Engineer: The target is a 4'-phosphopantetheinyl transferase domain-containing protein from Debaryomycetaceae: MNKYGLVLGIGADILQSTRIARLLTKSPSFVSKFSKRILHPTYEYPKLEKLAQSQQVQYLSGAWCAKEAVFKTLDLPDQKQFEFKSWYRYYDSNGKPYIKNDMYKHSDEEFHLSISHDDSIVMATVLRQKIINV

The starting binder is an antibody Fv: VH: QVQLVQSGAEVKKPGASVKVSCKASGYTFADQYDHWVRQAPGQGLEWMGRIEYFLDDTKYAPRLQDRVTMTRDTSTSTVYMELSSLRSEDTAVYYCARLRPLHPESNYWGQGTTVTVSS VL: DVVMTQSPLSLPVTLGQPASISCKSSQSLLDSQGYNELNWFQQRPGQSPRRLIYEASNRDSGVPDRFSGSGSGTDFTLKISRVEAEDVGVYYCMQNLQFPYTFGQGTRLEIK

Here is the predicted structure of the unmutated complex.
């Protein structure tokens, strides 16, 4: 049985992580609510709580960039229903990164992820593929 | 891209209220701020207030705070500004604007809504 | 309230020549992180305002590079290196450090 991937879209986003750092100087209530809106409650938010503040900036920046990149790959109906916290990063057995949403209605699609950092710049690229069995 | 489309012109009597809508064509981002600015005929710009998407936190200009309410409806991507107890000096063009702190190089403005207050 | 004072209020300019607009605030606009919370807006005749510059010196997307902002603290300048016909309009500075946010009076740029 052969599997083929049809590219349905590519999305990218770039962010200055210092702007995330600036938001984190707001009140603890703002930081908590912002993080809960952006991060998956099961797979991401608990990990944030264990990080030092400087590591939290990088973690949130990566999550934001990855999810904005996902958004740009989606068709209009899925963009209208988009919630950052519904998506999360995961890795396959080879350590390759992906991003997924357990409630996403197209079970035959995969979202490949790549995140790069250089100093205060974070970039994410997402490739949306439909998997076809022939 | 995002476009902000405001509701049409309004003519009101003193003491009435007006509610201006500003509908976005795009996704509502978690980092966005929506502002309202007005301009009386022949005058400069006056900041009225803003609503922060994330906390629904509002800040109003003190001279308007007893009369202005800003709200949003995320299901329709619409932001509202309501001004009550209208006076003739409230005659102005009202603009909505959208800013994103995490992507500050982008900003969007509505086309403006003329509100005329006359007896 | 933070008072924003612009000069000149009227600025006739010959096409292709540079233009410079001054904005002074009654208080420093440096925030605790070192950012100047100063913006420049353009309003062409009959149009909505458009932001040109944020944080004193950063151009918004799609703003021509003939526009530049400079200054820090209380003194800021908007420069147009070569004025074009489409630059006619009113220019406003605005501070967004303290509520209420406040605009300068505006500078009307006209072609001689």

Where do they meet?

Analyst: Mostly on the target's helices. Heavy-chain loops cover a hydrophobic patch that includes target Ile20, Leu23, Phe30, Phe34 and Trp64, while light-chain acidic residues face target Arg19 and Arg22. Numbering is sequential along each chain. All structures and binding outcomes here are computational predictions, not measurements.

Engineer: Heavy-chain Leu102, in CDR-H3, sits against target Arg19, Ile20, Leu23 and Trp64. Does Leu102Lys improve binding?

Analyst: No, it is a large predicted regression. No reliable bound arrangement emerges, probably because burying a charge among hydrophobic side chains is costly.

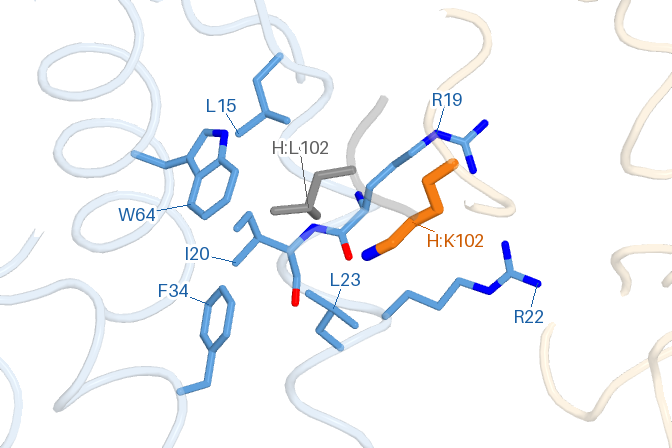
Heavy-chain Leu102Lys is overlaid on the earlier pose near target Ile20, Leu23 and Trp64, with the old side chain gray, the new orange and target residues blue. Throughout, dashed lines are the polar contacts of just the one model drawn; the description keeps to bonds found in a majority of the models.

Engineer: In what direction would Leu102Phe, at that same heavy-chain position, move binding?

Analyst: Predicted binding stays about level. The ring keeps leucine's partners and adds target Phe34, while heavy-chain Phe54 loses its backbone hydrogen bond to target Arg37. The patch seems to tolerate a larger hydrophobic group without rewarding it, so leucine stays.

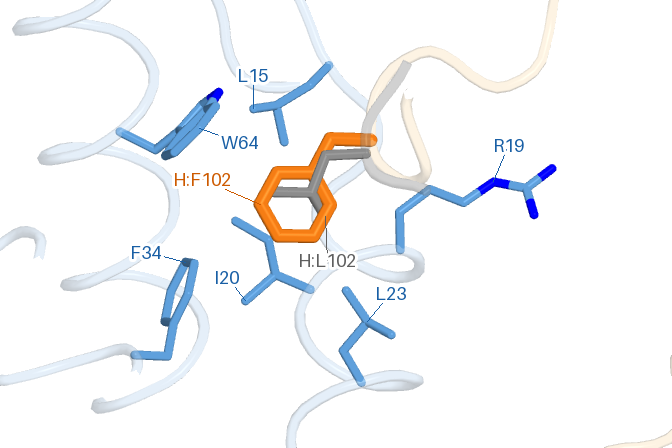
Heavy-chain Leu102Phe is shown with target Ile20, Leu23, Phe34 and Trp64.

Engineer: Heavy-chain His103 only grazes target Asp13, Ile14, Leu15, Trp64 and Glu68. Is His103Lys bad news?

Analyst: Neither good nor bad, by prediction. Lysine forms a salt bridge with target Asp13 and a hydrogen bond to the Ile14 backbone, but the cost of stripping water from its charge may cancel the gain. Histidine remains.

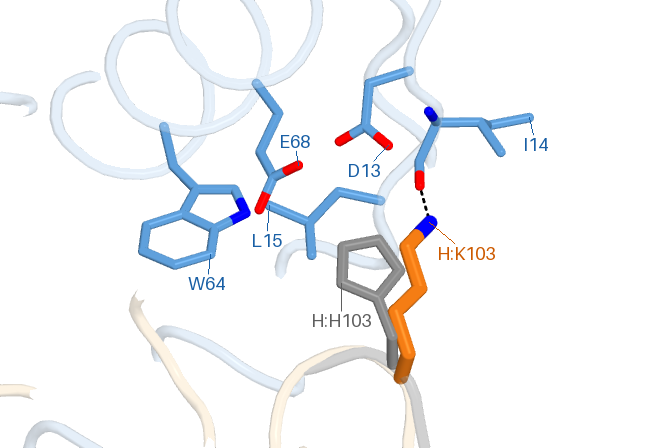
Heavy-chain His103Lys is shown with target Asp13, Ile14 and Glu68.

Engineer: Heavy-chain Ala30, in CDR-H1, rests on target Trp64. Would Ala30Ile hold the target more firmly?

Analyst: No, the modelled hold is about as firm as before. Isoleucine also reaches target Arg37 and Ile38, but extra contact alone is apparently not enough, and the edit is dropped.

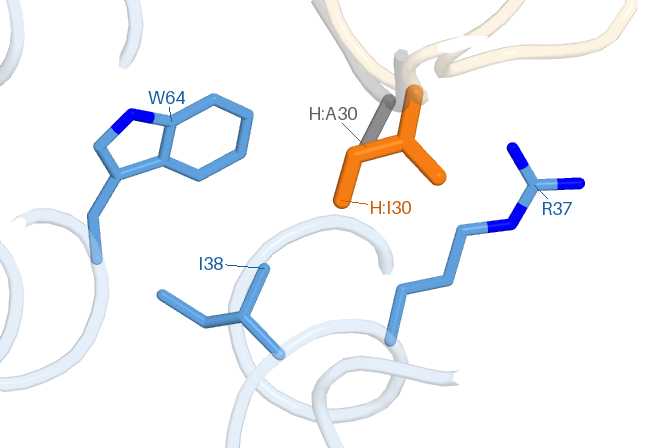
Heavy-chain Ala30Ile appears beside target Arg37, Ile38 and Trp64.

Engineer: Heavy-chain Tyr53, in CDR-H2, hydrogen-bonds to target Arg37. Does Tyr53Phe reduce binding?

Analyst: No, computed binding holds. Phenylalanine bonds to that arginine through its backbone, suggesting the hydroxyl is dispensable. With nothing gained, tyrosine stays.

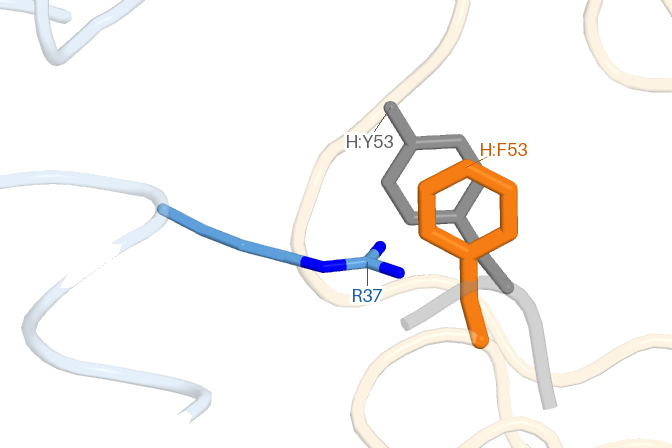
Heavy-chain Tyr53Phe appears beside target Arg37.

Engineer: Heavy-chain Pro104 lies against target Arg19. Is Pro104Leu an improvement?

Analyst: No, a predicted regression. Leucine touches the same arginine, so the contacts don't explain it. Proline, which is retained, may help hold CDR-H3 in shape.

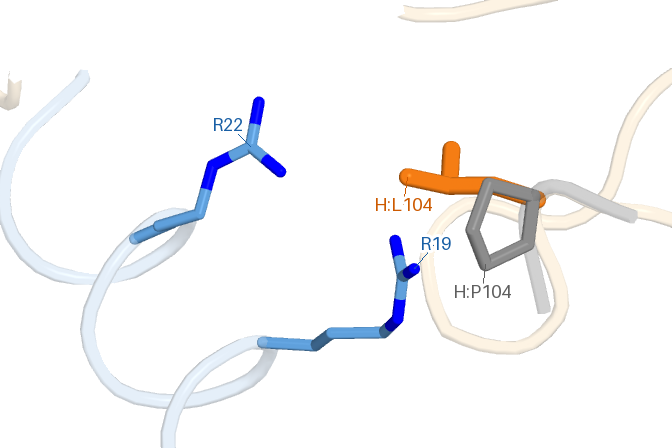
Heavy-chain Pro104Leu is shown with target Arg19 and Arg22.

Engineer: Back at heavy-chain Ala30, against target Trp64, which way would Ala30Pro move binding?

Analyst: Upward in the predictions, making this the working design. Proline touches target Trp64 and Phe84, and heavy-chain His103 gains a hydrogen bond to target Glu68. Heavy-chain Phe54 picks up target Leu23 but loses its backbone bond to Arg37. Since the bulkier isoleucine brings no benefit, proline plausibly helps by restricting the loop's backbone.

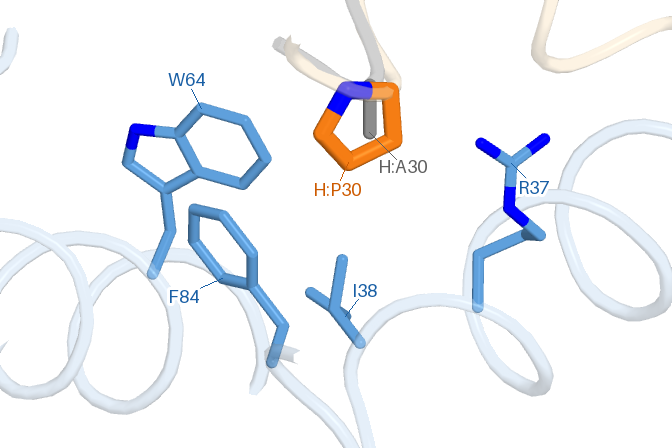
Heavy-chain Ala30Pro is shown with target Arg37, Trp64 and Phe84.

Engineer: In this design, heavy-chain Leu55 leans on target Phe30. Is Leu55Phe bad news?

Analyst: No, expected binding is much the same. The ring contacts target Phe30 and Lys33, but neighbouring heavy-chain Phe54 loses touch with target Phe30. That looks like an even trade, and it is not carried forward.

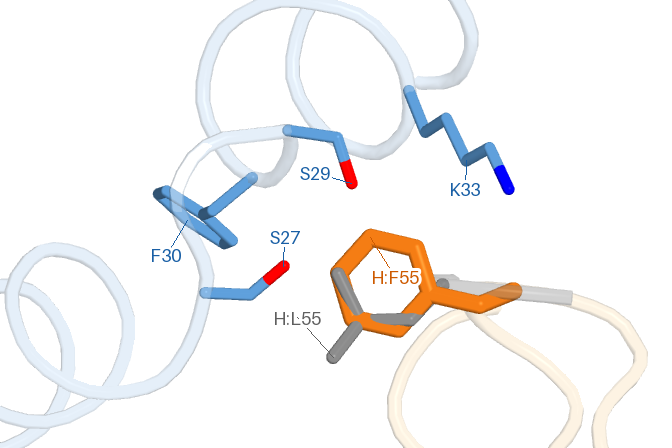
Heavy-chain Leu55Phe appears beside target Phe30 and Lys33.

Engineer: Heavy-chain Leu102 now nestles among target Leu15, Arg19, Ile20, Leu23, Phe34 and Trp64. Would Leu102Glu give a firmer hold?

Analyst: No, a far weaker one is predicted, and the binder cannot be placed with confidence. Both charges fare badly here while phenylalanine is tolerated, which points to a need for a nonpolar side chain, even with target Arg19 nearby.

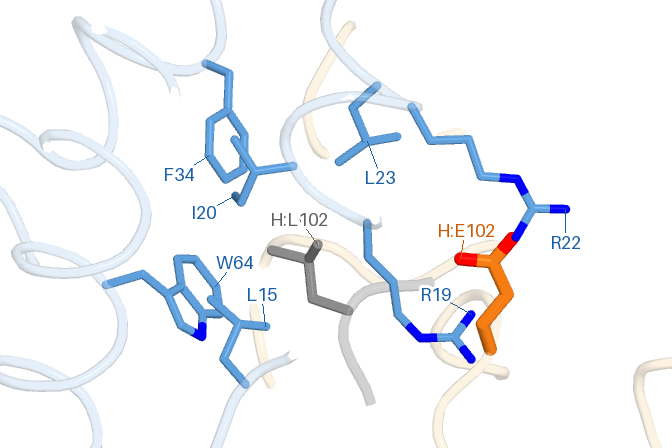
Heavy-chain Leu102Glu is overlaid on the earlier pose near target Arg19, Ile20, Leu23 and Trp64.

Engineer: Heavy-chain Phe54 contacts target Leu23, Phe30 and Phe34. Does Phe54Gln reduce binding?

Analyst: No, it increases predicted binding and joins the working design. Glutamine lies along target Arg37 and hydrogen-bonds to it. Heavy-chain Glu52 now meets target Phe30, and light-chain Tyr35 bonds to target Gln16. Against that, heavy-chain Tyr53 loses its backbone bond to target Arg37, heavy-chain Leu102 leaves target Phe34, and heavy-chain Arg50 nears the like-charged target Lys26. A polar partner for the target's arginine may outweigh these costs.

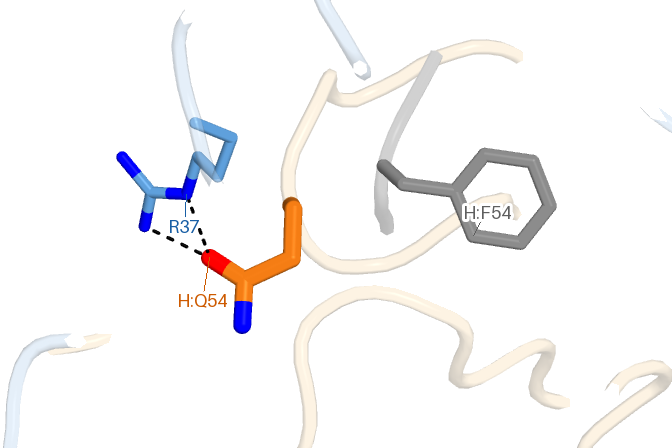
Heavy-chain Phe54Gln is shown beside target Arg37, with the old binder overlaid on the new pose.

Engineer: Heavy-chain Leu55 now touches target Phe30 and Lys33. Does Leu55Gly improve binding?

Analyst: Yes, a computed improvement, and the working design takes it on. Glycine makes no lasting contact itself, but target Arg37 gains a salt bridge with heavy-chain Glu52, a hydrogen bond with the heavy-chain Pro30 backbone, and contact with heavy-chain Tyr53. Glycine's small size and backbone freedom probably let CDR-H2 settle around the arginine.

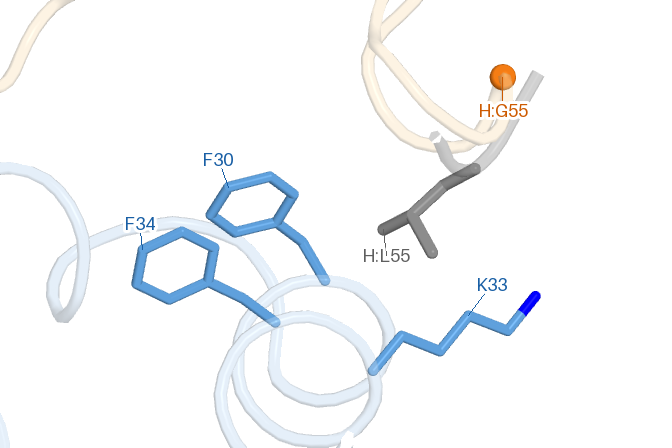
Heavy-chain Leu55Gly is shown with target Phe30, Lys33 and Phe34.

Engineer: Heavy-chain Gln54 still lies against target Arg37 and bonds to it. With glycine next door, where would Gln54Phe move binding?

Analyst: Downward, as modelled, so glutamine stays. The ring touches target Phe30, Lys33, Phe34 and Arg37, but that arginine loses its bonds to heavy-chain Pro30 and Glu52, and heavy-chain Asp57 no longer rests on target Lys26. Glutamine comes out ahead with either neighbour, suggesting that polar bonding matters more here than aromatic contact.

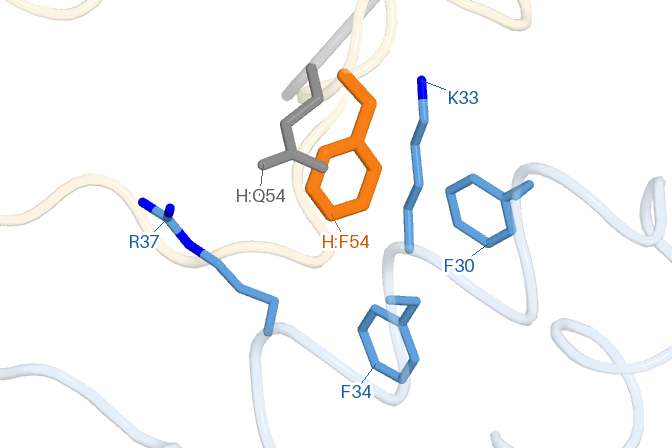
Heavy-chain Gln54Phe is shown with target Phe30, Lys33, Phe34 and Arg37.

Engineer: Light-chain Glu55, in CDR-L2, forms salt bridges with target Arg19 and Arg22. Is Glu55Lys bad news?

Analyst: Yes, bad news for predicted binding, and it is set aside. Lysine puts a positive charge beside target Arg22, likely turning attraction into repulsion. Light-chain Gln33 loses contact with that arginine, and light-chain Tyr35 loses its bonds to target Gln16 and Thr18. A new backbone bond from heavy-chain Leu102 to target Arg19 does not compensate.

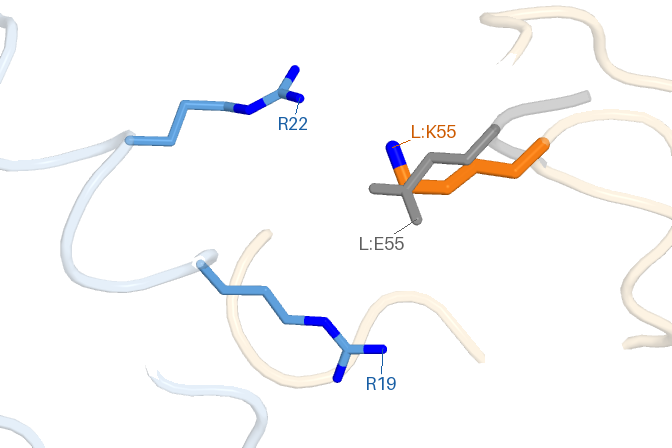
Light-chain Glu55Lys appears beside target Arg19 and Arg22.

Engineer: Heavy-chain Asp56 hydrogen-bonds to target Ser29 and sits against Lys33 in a salt bridge. Would Asp56Gly hold on more firmly?

Analyst: No, less firmly in the model, so aspartate is kept. Glycine has no stable partner on the target. Heavy-chain Tyr53 loses its contact with target Arg37, heavy-chain Gln54 its bond to that arginine, and heavy-chain Asp57 its packing against target Lys26. The aspartate seems both to supply a matching charge and to steady the loop.

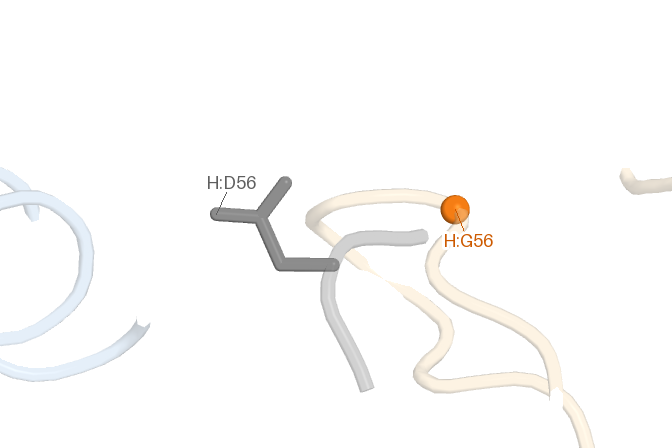
Heavy-chain Asp56Gly is shown with the old binder overlaid on the new pose.

Engineer: Light-chain Tyr35, in CDR-L1, hydrogen-bonds to target Gln16 and Thr18 and lies across Thr18, Arg19 and Arg22. Does Tyr35Arg reduce binding?

Analyst: Yes, predicted binding falls. Arginine keeps the bond to target Thr18 but brings positive charge close to Arg19 and Arg22. Light-chain Gln33 trades its contact with target Arg22 for a bond to the Thr18 backbone. Repulsion and the missing ring are the likely causes.

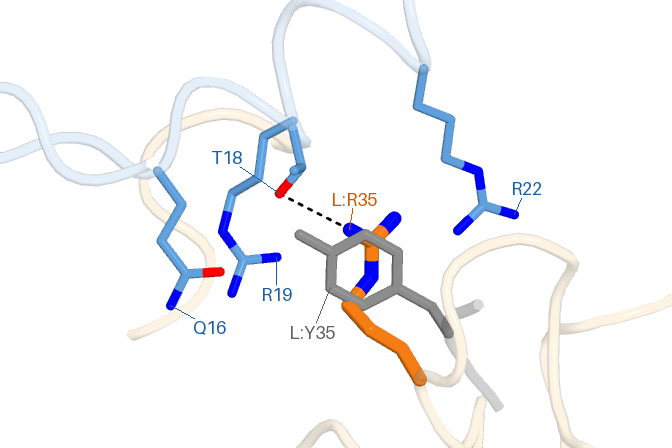
Light-chain Tyr35Arg is shown with target Gln16, Thr18, Arg19 and Arg22.

Engineer: Which design ranks best overall?

Analyst: The one carrying heavy-chain Ala30Pro/Phe54Gln/Leu55Gly, which has a confidently modelled interface and is predicted to bind far better than the start: VH: QVQLVQSGAEVKKPGASVKVSCKASGYTFPDQYDHWVRQAPGQGLEWMGRIEYQGDDTKYAPRLQDRVTMTRDTSTSTVYMELSSLRSEDTAVYYCARLRPLHPESNYWGQGTTVTVSS VL: DVVMTQSPLSLPVTLGQPASISCKSSQSLLDSQGYNELNWFQQRPGQSPRRLIYEASNRDSGVPDRFSGSGSGTDFTLKISRVEAEDVGVYYCMQNLQFPYTFGQGTRLEIK

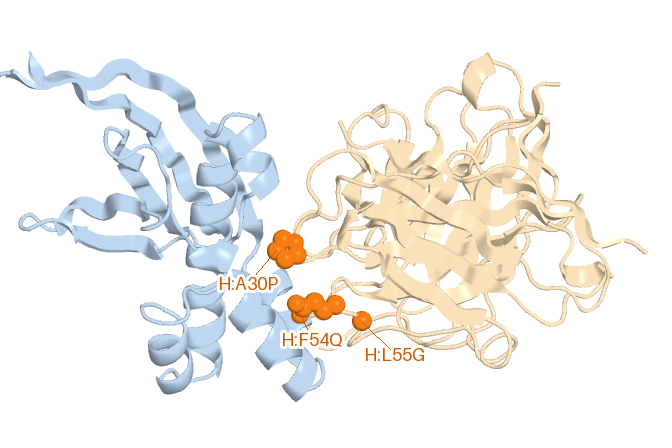
The final complex shows the target in pale blue and the binder in pale orange, with side chains that differ from the start as orange spheres.

Engineer: What does this target want from a binder?

Analyst: The predictions favor a hydrophobic anchor, leucine or phenylalanine, at heavy-chain 102 against target Ile20, Leu23 and Trp64, along with prolines at heavy-chain 30 and 104. Around target Arg37 they favor a polar CDR-H2, with heavy-chain Gln54 bonding to it, Gly55 apparently making room, and Asp56 pairing with target Lys33. Facing target Arg19 and Arg22, they favor the negative charge of light-chain Glu55 and the hydrogen-bonding aromatic side chain of light-chain Tyr35.

They count against either charge at heavy-chain 102, positive residues at light-chain 35 and 55, phenylalanine at heavy-chain 54, and removing the side chain of heavy-chain Asp56. Simply enlarging a hydrophobic side chain brings no predicted gain at heavy-chain 30, 55 or 102.